Q: How does a binder grip a surface where acidic, basic and nonpolar side chains lie close together? That is the problem posed by this bacterial type II toxin-antitoxin mRNA interferase toxin of the RelE/StbE family.

The target is: MAWTIEYDEEAVRDLKKLDRRAQREILDYMGQRIGRAEDPRSFGKPLRHSKFGLWRYRVRDYRIICQLQQAKLIVLVVAVGHRSNVYAD

The starting nanobody is: EVQVVESGGGLVQPGGSLRLSCAASGFSLGFPGVLVAWYRQAPGNQHERVAIITRSGTANYRDSVKGRFTISRDNAKNTGYLQMNSLKSEDTAVYYCATIRLSRSMQDELEVYWGQGTQVTVSS

In silico complex, binder last:
Amino acid sequence: MAWTIEYDEEAVRDLKKLDRRAQREILDYMGQRIGRAEDPRSFGKPLRHSKFGLWRYRVRDYRIICQLQQAKLIVLVVAVGHRSNVYAD
Amino acid sequence: EVQVVESGGGLVQPGGSLRLSCAASGFSLGFPGVLVAWYRQAPGNQHERVAIITRSGTANYRDSVKGRFTISRDNAKNTGYLQMNSLKSEDTAVYYCATIRLSRSMQDELEVYWGQGTQVTVSS
């Protein structure tokens, strides 16, 4: 029943921009908290327009944006960023 | 002004193929965090997601189209695509493209731009 955590290449690039402590905390949160949950929707909150299946989680001042693929039991991390600047130009 | 325009629909026999295009203007598909999705709606039914693709090319499909449809995007041409092969009568619907831009602001996390749709009819 546990969901598989996968990372989109863009999210991997986002993580590499962060310091190692932030990287470890985010990876641990996703693997140990979200990846062991029976339902990853028990944590975090849906983004607006929930029909796209997008969900957000928070680790300290970081946001982790995921696409939840319920039929496949996959949590795909699509973006990671600081809470004030999830995506900057 | 942001616009999304679908094209490529038409009438085709079962087993045939169509390629839908989703031309975006007023913003770049190459921006970080831009996803492209295709939805469809048949008469009397609710909208259903057909496919979605991340900026880097990671795709997910509705089970009923997996193996027959391929979503793609060409960020340099600012265009998304849906290649539809082995078409069945059940694929008949208006197909809509959505571009999903993750917001730069903490208050609104998504900007979604829909096209007006393109009709796909699969009939013998």

A: Each part of such a surface offers different chemistry, which substitutions in the nanobody can probe. Every verdict on binding here comes from a predicted interface, so structures and outcomes alike are computed, not measured. Numbering runs sequentially along each chain, without an antibody scheme.

Q: The first round is S56→G/R104→K/V112→A. Binder S56, in CDR2, hydrogen-bonds to target D8. In CDR3, R104 rests on target Y87, and V112 on target H49 and F52. How would you characterise the effect?

A: Unfavourable: predicted binding suffers, and the starting design stays. The variant has no reliable placement on the target, so its contacts cannot show which substitution is responsible.

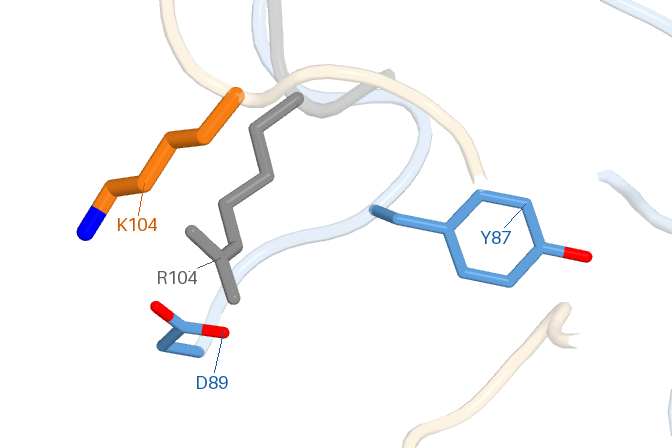
R104→K is overlaid on the earlier pose, with the old side chain gray, the new one orange, and target Y87 and D89 blue. The close-ups each come from a single predicted structure, whose polar contacts are dashed; some don't hold up in repeat predictions, and the text doesn't count them.

Q: Binder N60, in CDR2, lies against target Q69. Is N60→D a good idea or a bad one?

A: A good idea: predicted affinity rises sharply, making this the best design so far. D60 keeps the Q69 contact and adds a salt bridge to target K72. Aspartate is about the size of asparagine, so charge is the likely cause, though CDR3 also gains contacts with target V78, D14 and L47.

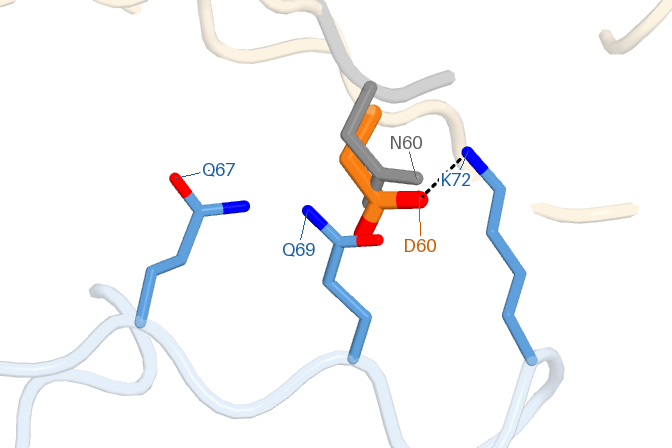
N60→D is shown with target Q67, Q69 and K72.

Q: Any binding penalty from D60→H, which replaces that partner of target Q69 and K72?

A: Yes, a large predicted penalty, so D60 stays. No dependable pose emerges, but a bulkier, mostly neutral histidine would presumably pair poorly with the lysine.

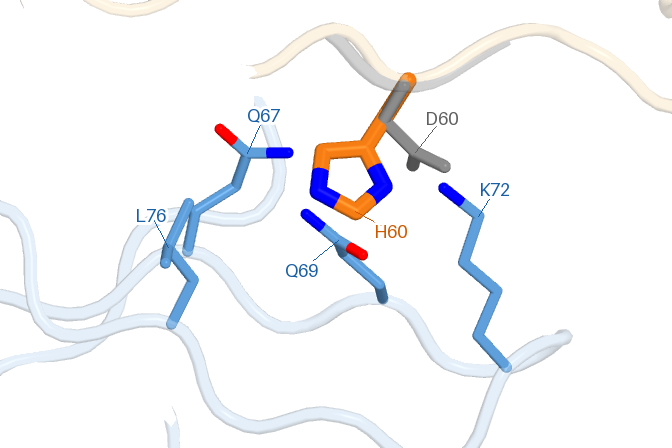
D60→H is overlaid on the earlier pose beside target Q67, Q69, K72 and L76.

Q: Binder R104 now forms salt bridges with target E10 and D14. Where does R104→F land relative to the best design so far?

A: Above it in predicted binding, and F104 is carried forward. The ring settles against target R63, I65, A79, V80, G81, R83 and Y87. Binder P32 gains contact with Y87, while binder L102 leaves target V78. Covering this partly nonpolar patch probably repays the lost salt bridges.

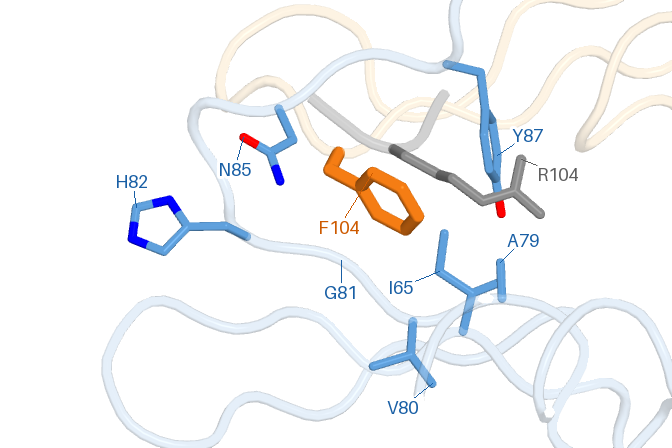
R104→F is shown with target I65, A79, V80, G81 and Y87.

Q: Gain, loss or no change from D60→G, at the position touching target Q69 and K72?

A: A large predicted loss, and it is not kept. Glycine only grazes target Q67. Having no side chain, it gives up both the packing and the salt bridge, which likely explains the drop.

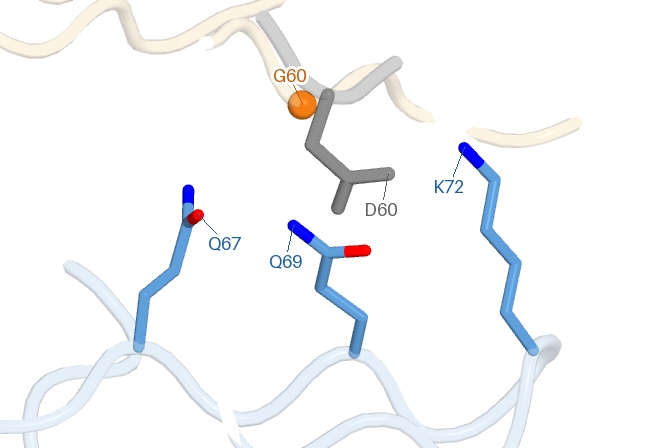
D60→G is shown with target Q67, Q69 and K72.

Q: Next is G33→M/R101→K/S103→I. The backbone of binder G33, in CDR1, hydrogen-bonds to target E10. In CDR3, R101 has no lasting partner and S103 brushes target I65. What is the effect on binding?

A: Unfavourable: modelled binding suffers, and the set is dropped. M33 keeps the backbone bond and reaches target A79, while K101 and I103 hold nothing steadily. Binder P32 and F104 both lose target Y87, and binder R55 loses its salt bridge to E10. Those losses may explain the result, but no single substitution can be blamed.

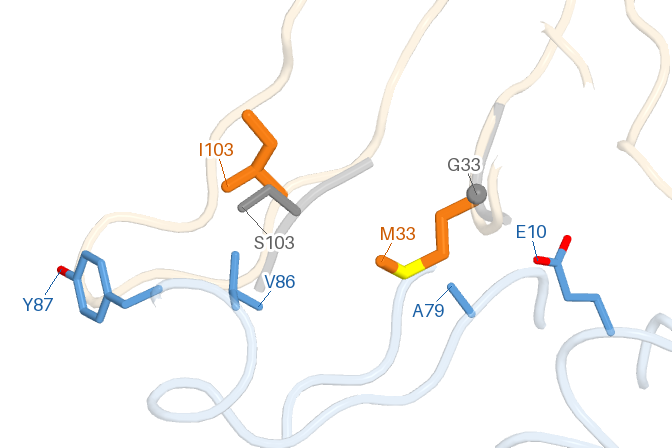
G33→M/S103→I is shown with target E10, A79, V86 and Y87.

Q: Binder E109, in CDR3, touches target L47 and forms a salt bridge with target R56. E109→P: good idea or bad?

A: Neither, really. Predicted binding holds steady, and E109 stays. Proline makes no persistent contact, which suggests that the glutamate's interactions bring little net benefit.

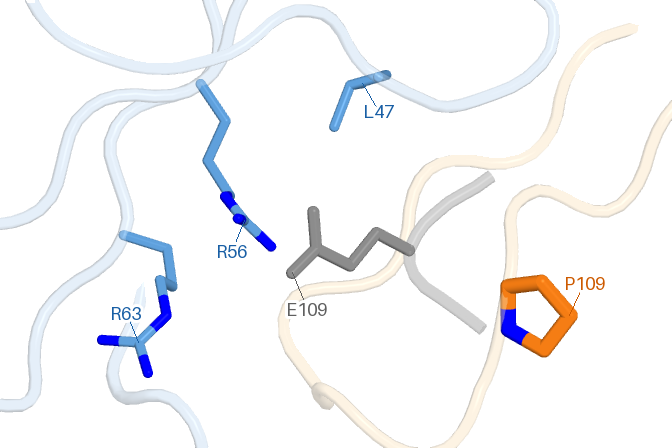
E109→P is shown with target L47, R56 and R63.

Q: Any penalty from S56→G/D60→I/S103→D? Beforehand, S56 bonds to target D8, D60 meets target Q69 and K72, and S103 skims target I65.

A: Yes, a heavy one in the prediction, so none is kept. G56 only brushes target D8, E9 and E10, I60 leans on target Q67, and D103 grazes target V86. Binder T54 gains target V78, but binder R55 loses its bridge to E10. Losing the K72 pairing probably contributes, though this round cannot apportion the damage.

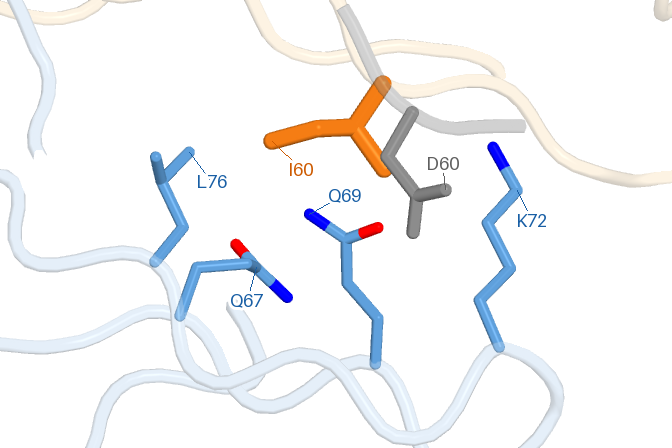
D60→I is shown with target Q67, Q69, K72 and L76.

Q: D60→S puts a small polar residue where aspartate meets target Q69 and K72. Where does it land?

A: Below the best design so far in predicted binding, so D60 remains. Serine makes only glancing contact with target Q67 and Q69. Polarity alone apparently cannot replace the negative charge.

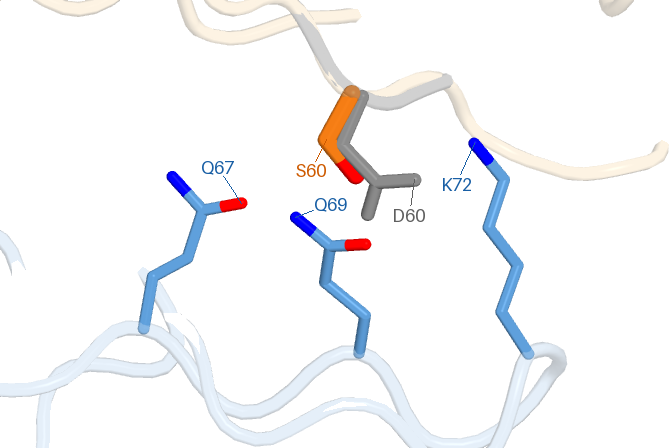
D60→S is shown with target Q67, Q69 and K72.

Q: Binder S56 hydrogen-bonds to target D8. Gain, loss or no change from S56→D?

A: A large computed loss, and serine stays. D56 touches D8 and bonds to the backbone of target E9, but its charge sits close to both acidic side chains. Repulsion is the likely cost, and binder R55 also loses its bridge to target E10.

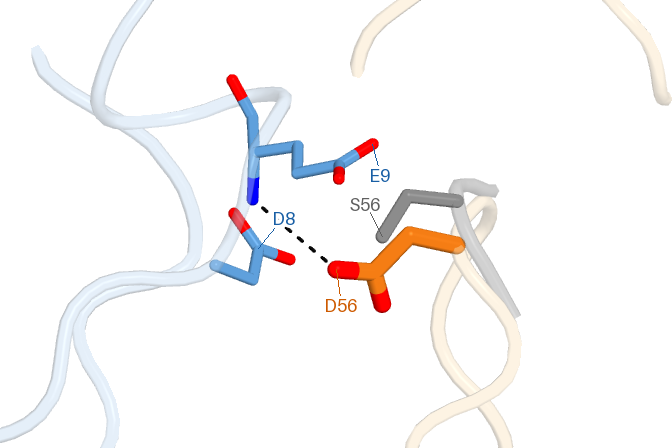
S56→D is shown with target D8 and E9.

Q: Now F104→R/D108→E/L110→D, all in CDR3. F104 covers the patch around target I65 and A79, D108 pairs with target R48, and L110 touches target L47 and H49. How would you characterise this one?

A: Unfavourable: binding is expected to suffer, and the set is discarded. R104 bridges to target E10 and D14 and contacts target G81, H82 and Y87. E108 grazes target R63, while D110 pairs with R63 and still touches L47. Other contacts shift too, with binder P32 losing Y87. The new charge pairs seem not to make up for the lost nonpolar packing.

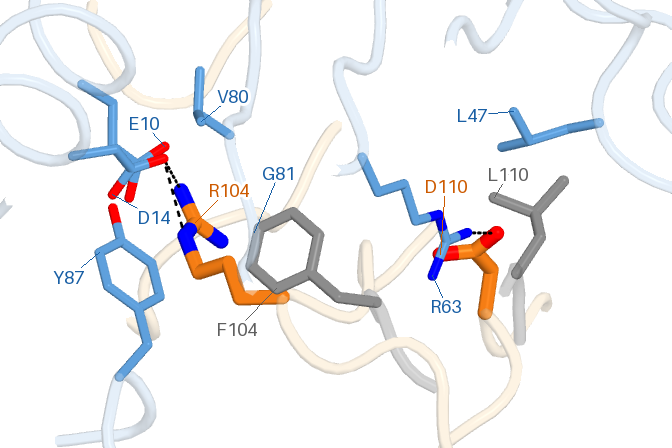
F104→R/L110→D is shown with target E10, D14, L47, R63, G81 and Y87.

Q: F104 sits on that same patch, binder M106 rests on target R83, and binder Q107 makes a backbone hydrogen bond to target R48. Is F104→K/M106→P/Q107→G a good idea?

A: A bad idea; predicted binding drops, and nothing carries forward. K104 touches target Y87 and makes a backbone bond to target R63, P106 has only faint contacts, and G107 has no stable partner. Binder P32 again loses Y87. Removing the ring may matter, but proline and glycine could also reshape the loop.

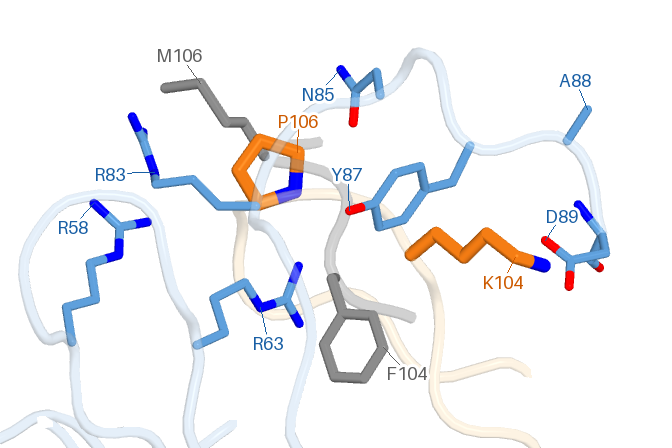
F104→K/M106→P is shown with target R58, R63, R83, N85 and Y87.

Q: Any penalty from D60→N/E109→P/L110→D? At present D60 engages target Q69 and K72, E109 target L47 and R56, and L110 target L47 and H49.

A: Yes, a large one is predicted, and the variant is set aside. N60 keeps Q69 without the K72 bridge, P109 rests on target R48, and D110 hardly reaches L47 and H49. Binder W114 gains target K51, while binder R55 loses its bridge to target E10. Given the earlier single substitutions, the missing charge at position 60 is the leading suspect.

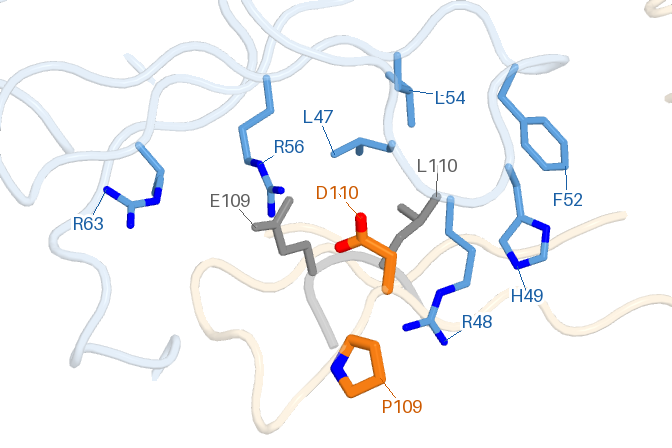
E109→P/L110→D is shown with target L47, R48, H49 and R56.

Q: L110→G alone removes the leucine lying against target L47 and H49. Where does that land?

A: On par with the best design so far in predicted binding, and L110 stays. Glycine just brushes target R48 and H49, so the leucine's packing appears dispensable.

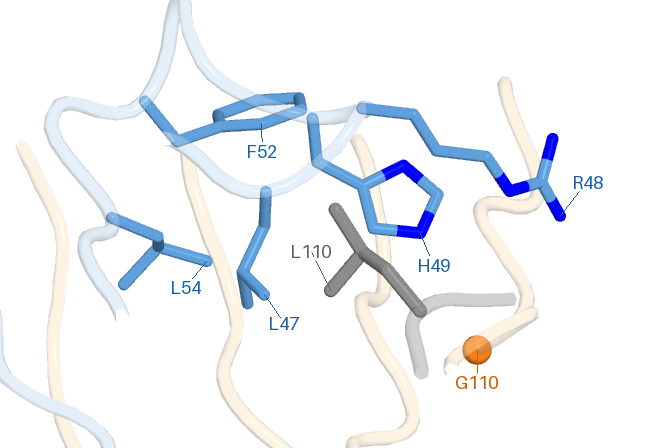
L110→G is shown with target L47, R48, H49, F52 and L54.

Q: In CDR3, A98 touches target F52, R101 has no regular partner, and M106 lies on target R83. Gain, loss or no change from A98→V/R101→K/M106→D?

A: A predicted gain, and all three carry forward. V98 still touches F52, K101 remains unengaged, and D106 forms salt bridges with target R56, R63 and R83. Binder L35 gains target L54, while binder Y39 loses a hydrogen bond to the F52 backbone. An acid among arginines is a plausible explanation, but no variant separates it from the other two substitutions.

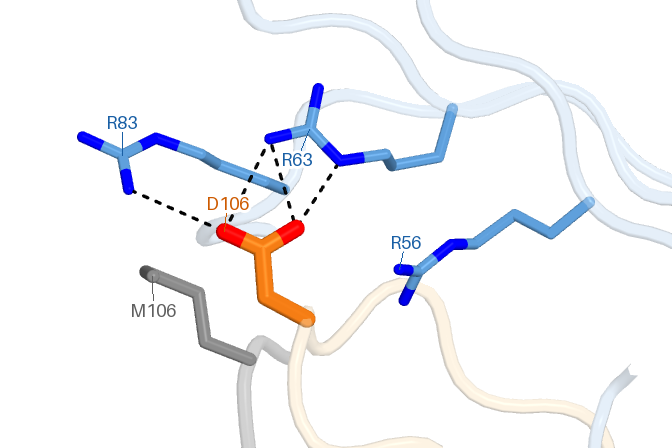
M106→D is shown with target R56, R63 and R83.

Q: In this design, F104 contacts target R63, I65, A79, V80, G81 and Y87. What is the effect of F104→R alone?

A: Strongly unfavourable: modelled binding suffers greatly, so F104 stays. Arginine bridges to target E10 and D14 but keeps only A79 from the ring's patch. Binder F31 and P32 also lose target D89 and Y87, respectively. This supports the inference that packing is worth more here than charge pairing.

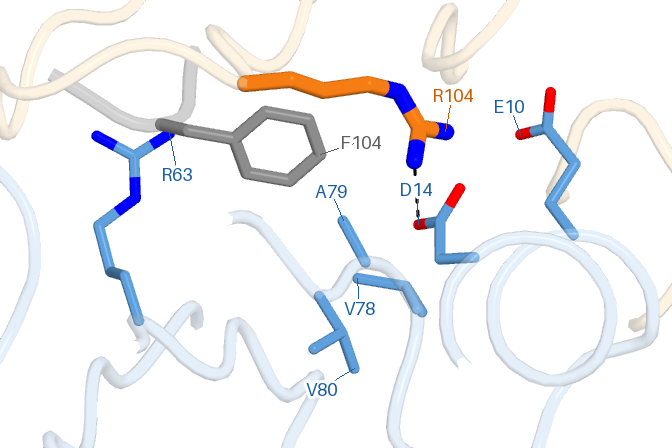
F104→R is shown with the old binder overlaid on the new pose, near target E10, D14, R63 and A79.

Q: Binder T54, in CDR2, lies against target D8 and hydrogen-bonds to it. T54→D: good idea or bad?

A: Bad; predicted binding drops steeply, and T54 stays. There is no trustworthy pose to inspect, but replacing a hydrogen-bond donor with an acid beside D8 would likely cause repulsion.

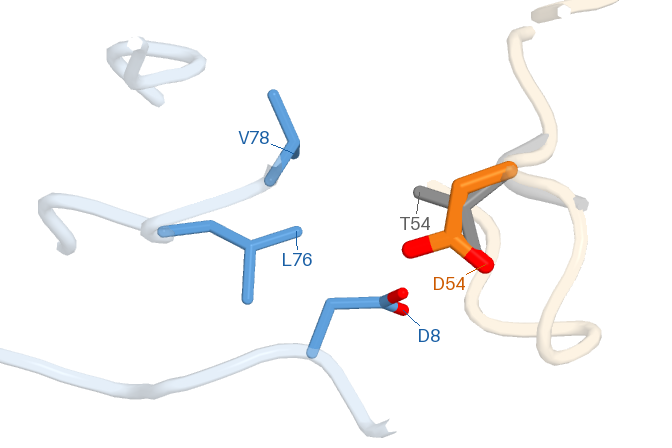
T54→D is overlaid on the earlier pose beside target D8, L76 and V78.

Q: Which design is best overall?

A: The one carrying N60→D/A98→V/R101→K/R104→F/M106→D, which is predicted to bind far better than the start, with a confidently modelled interface.

Its sequence is: EVQVVESGGGLVQPGGSLRLSCAASGFSLGFPGVLVAWYRQAPGNQHERVAIITRSGTADYRDSVKGRFTISRDNAKNTGYLQMNSLKSEDTAVYYCVTIKLSFSDQDELEVYWGQGTQVTVSS

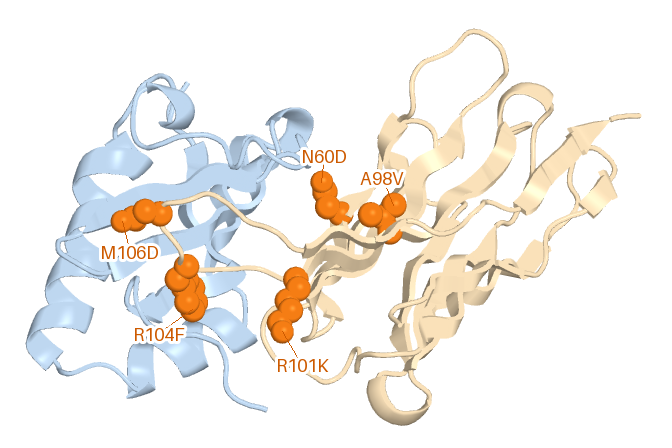
The whole final complex has the target in pale blue and the binder in pale orange, with side chains that differ from the start as orange spheres.

Q: What does this target want from a binder?

A: The predictions most clearly favour aspartate at binder position 60, facing target K72, and phenylalanine at 104, covering the patch around target I65, A79 and Y87. They also favour D106 among the target's arginines, though only as tested together with V98 and K101. Small hydroxyl side chains at binder positions 54, 56 and 58 bond to target D8, while binder Y39, V98, I100, V112 and W114 surround target F52.

Binder E109 and L110 each tolerate the single substitution tried. The predictions disfavour an acid at 54 or 56, a basic residue in place of the ring at 104, and giving up the negative charge at 60.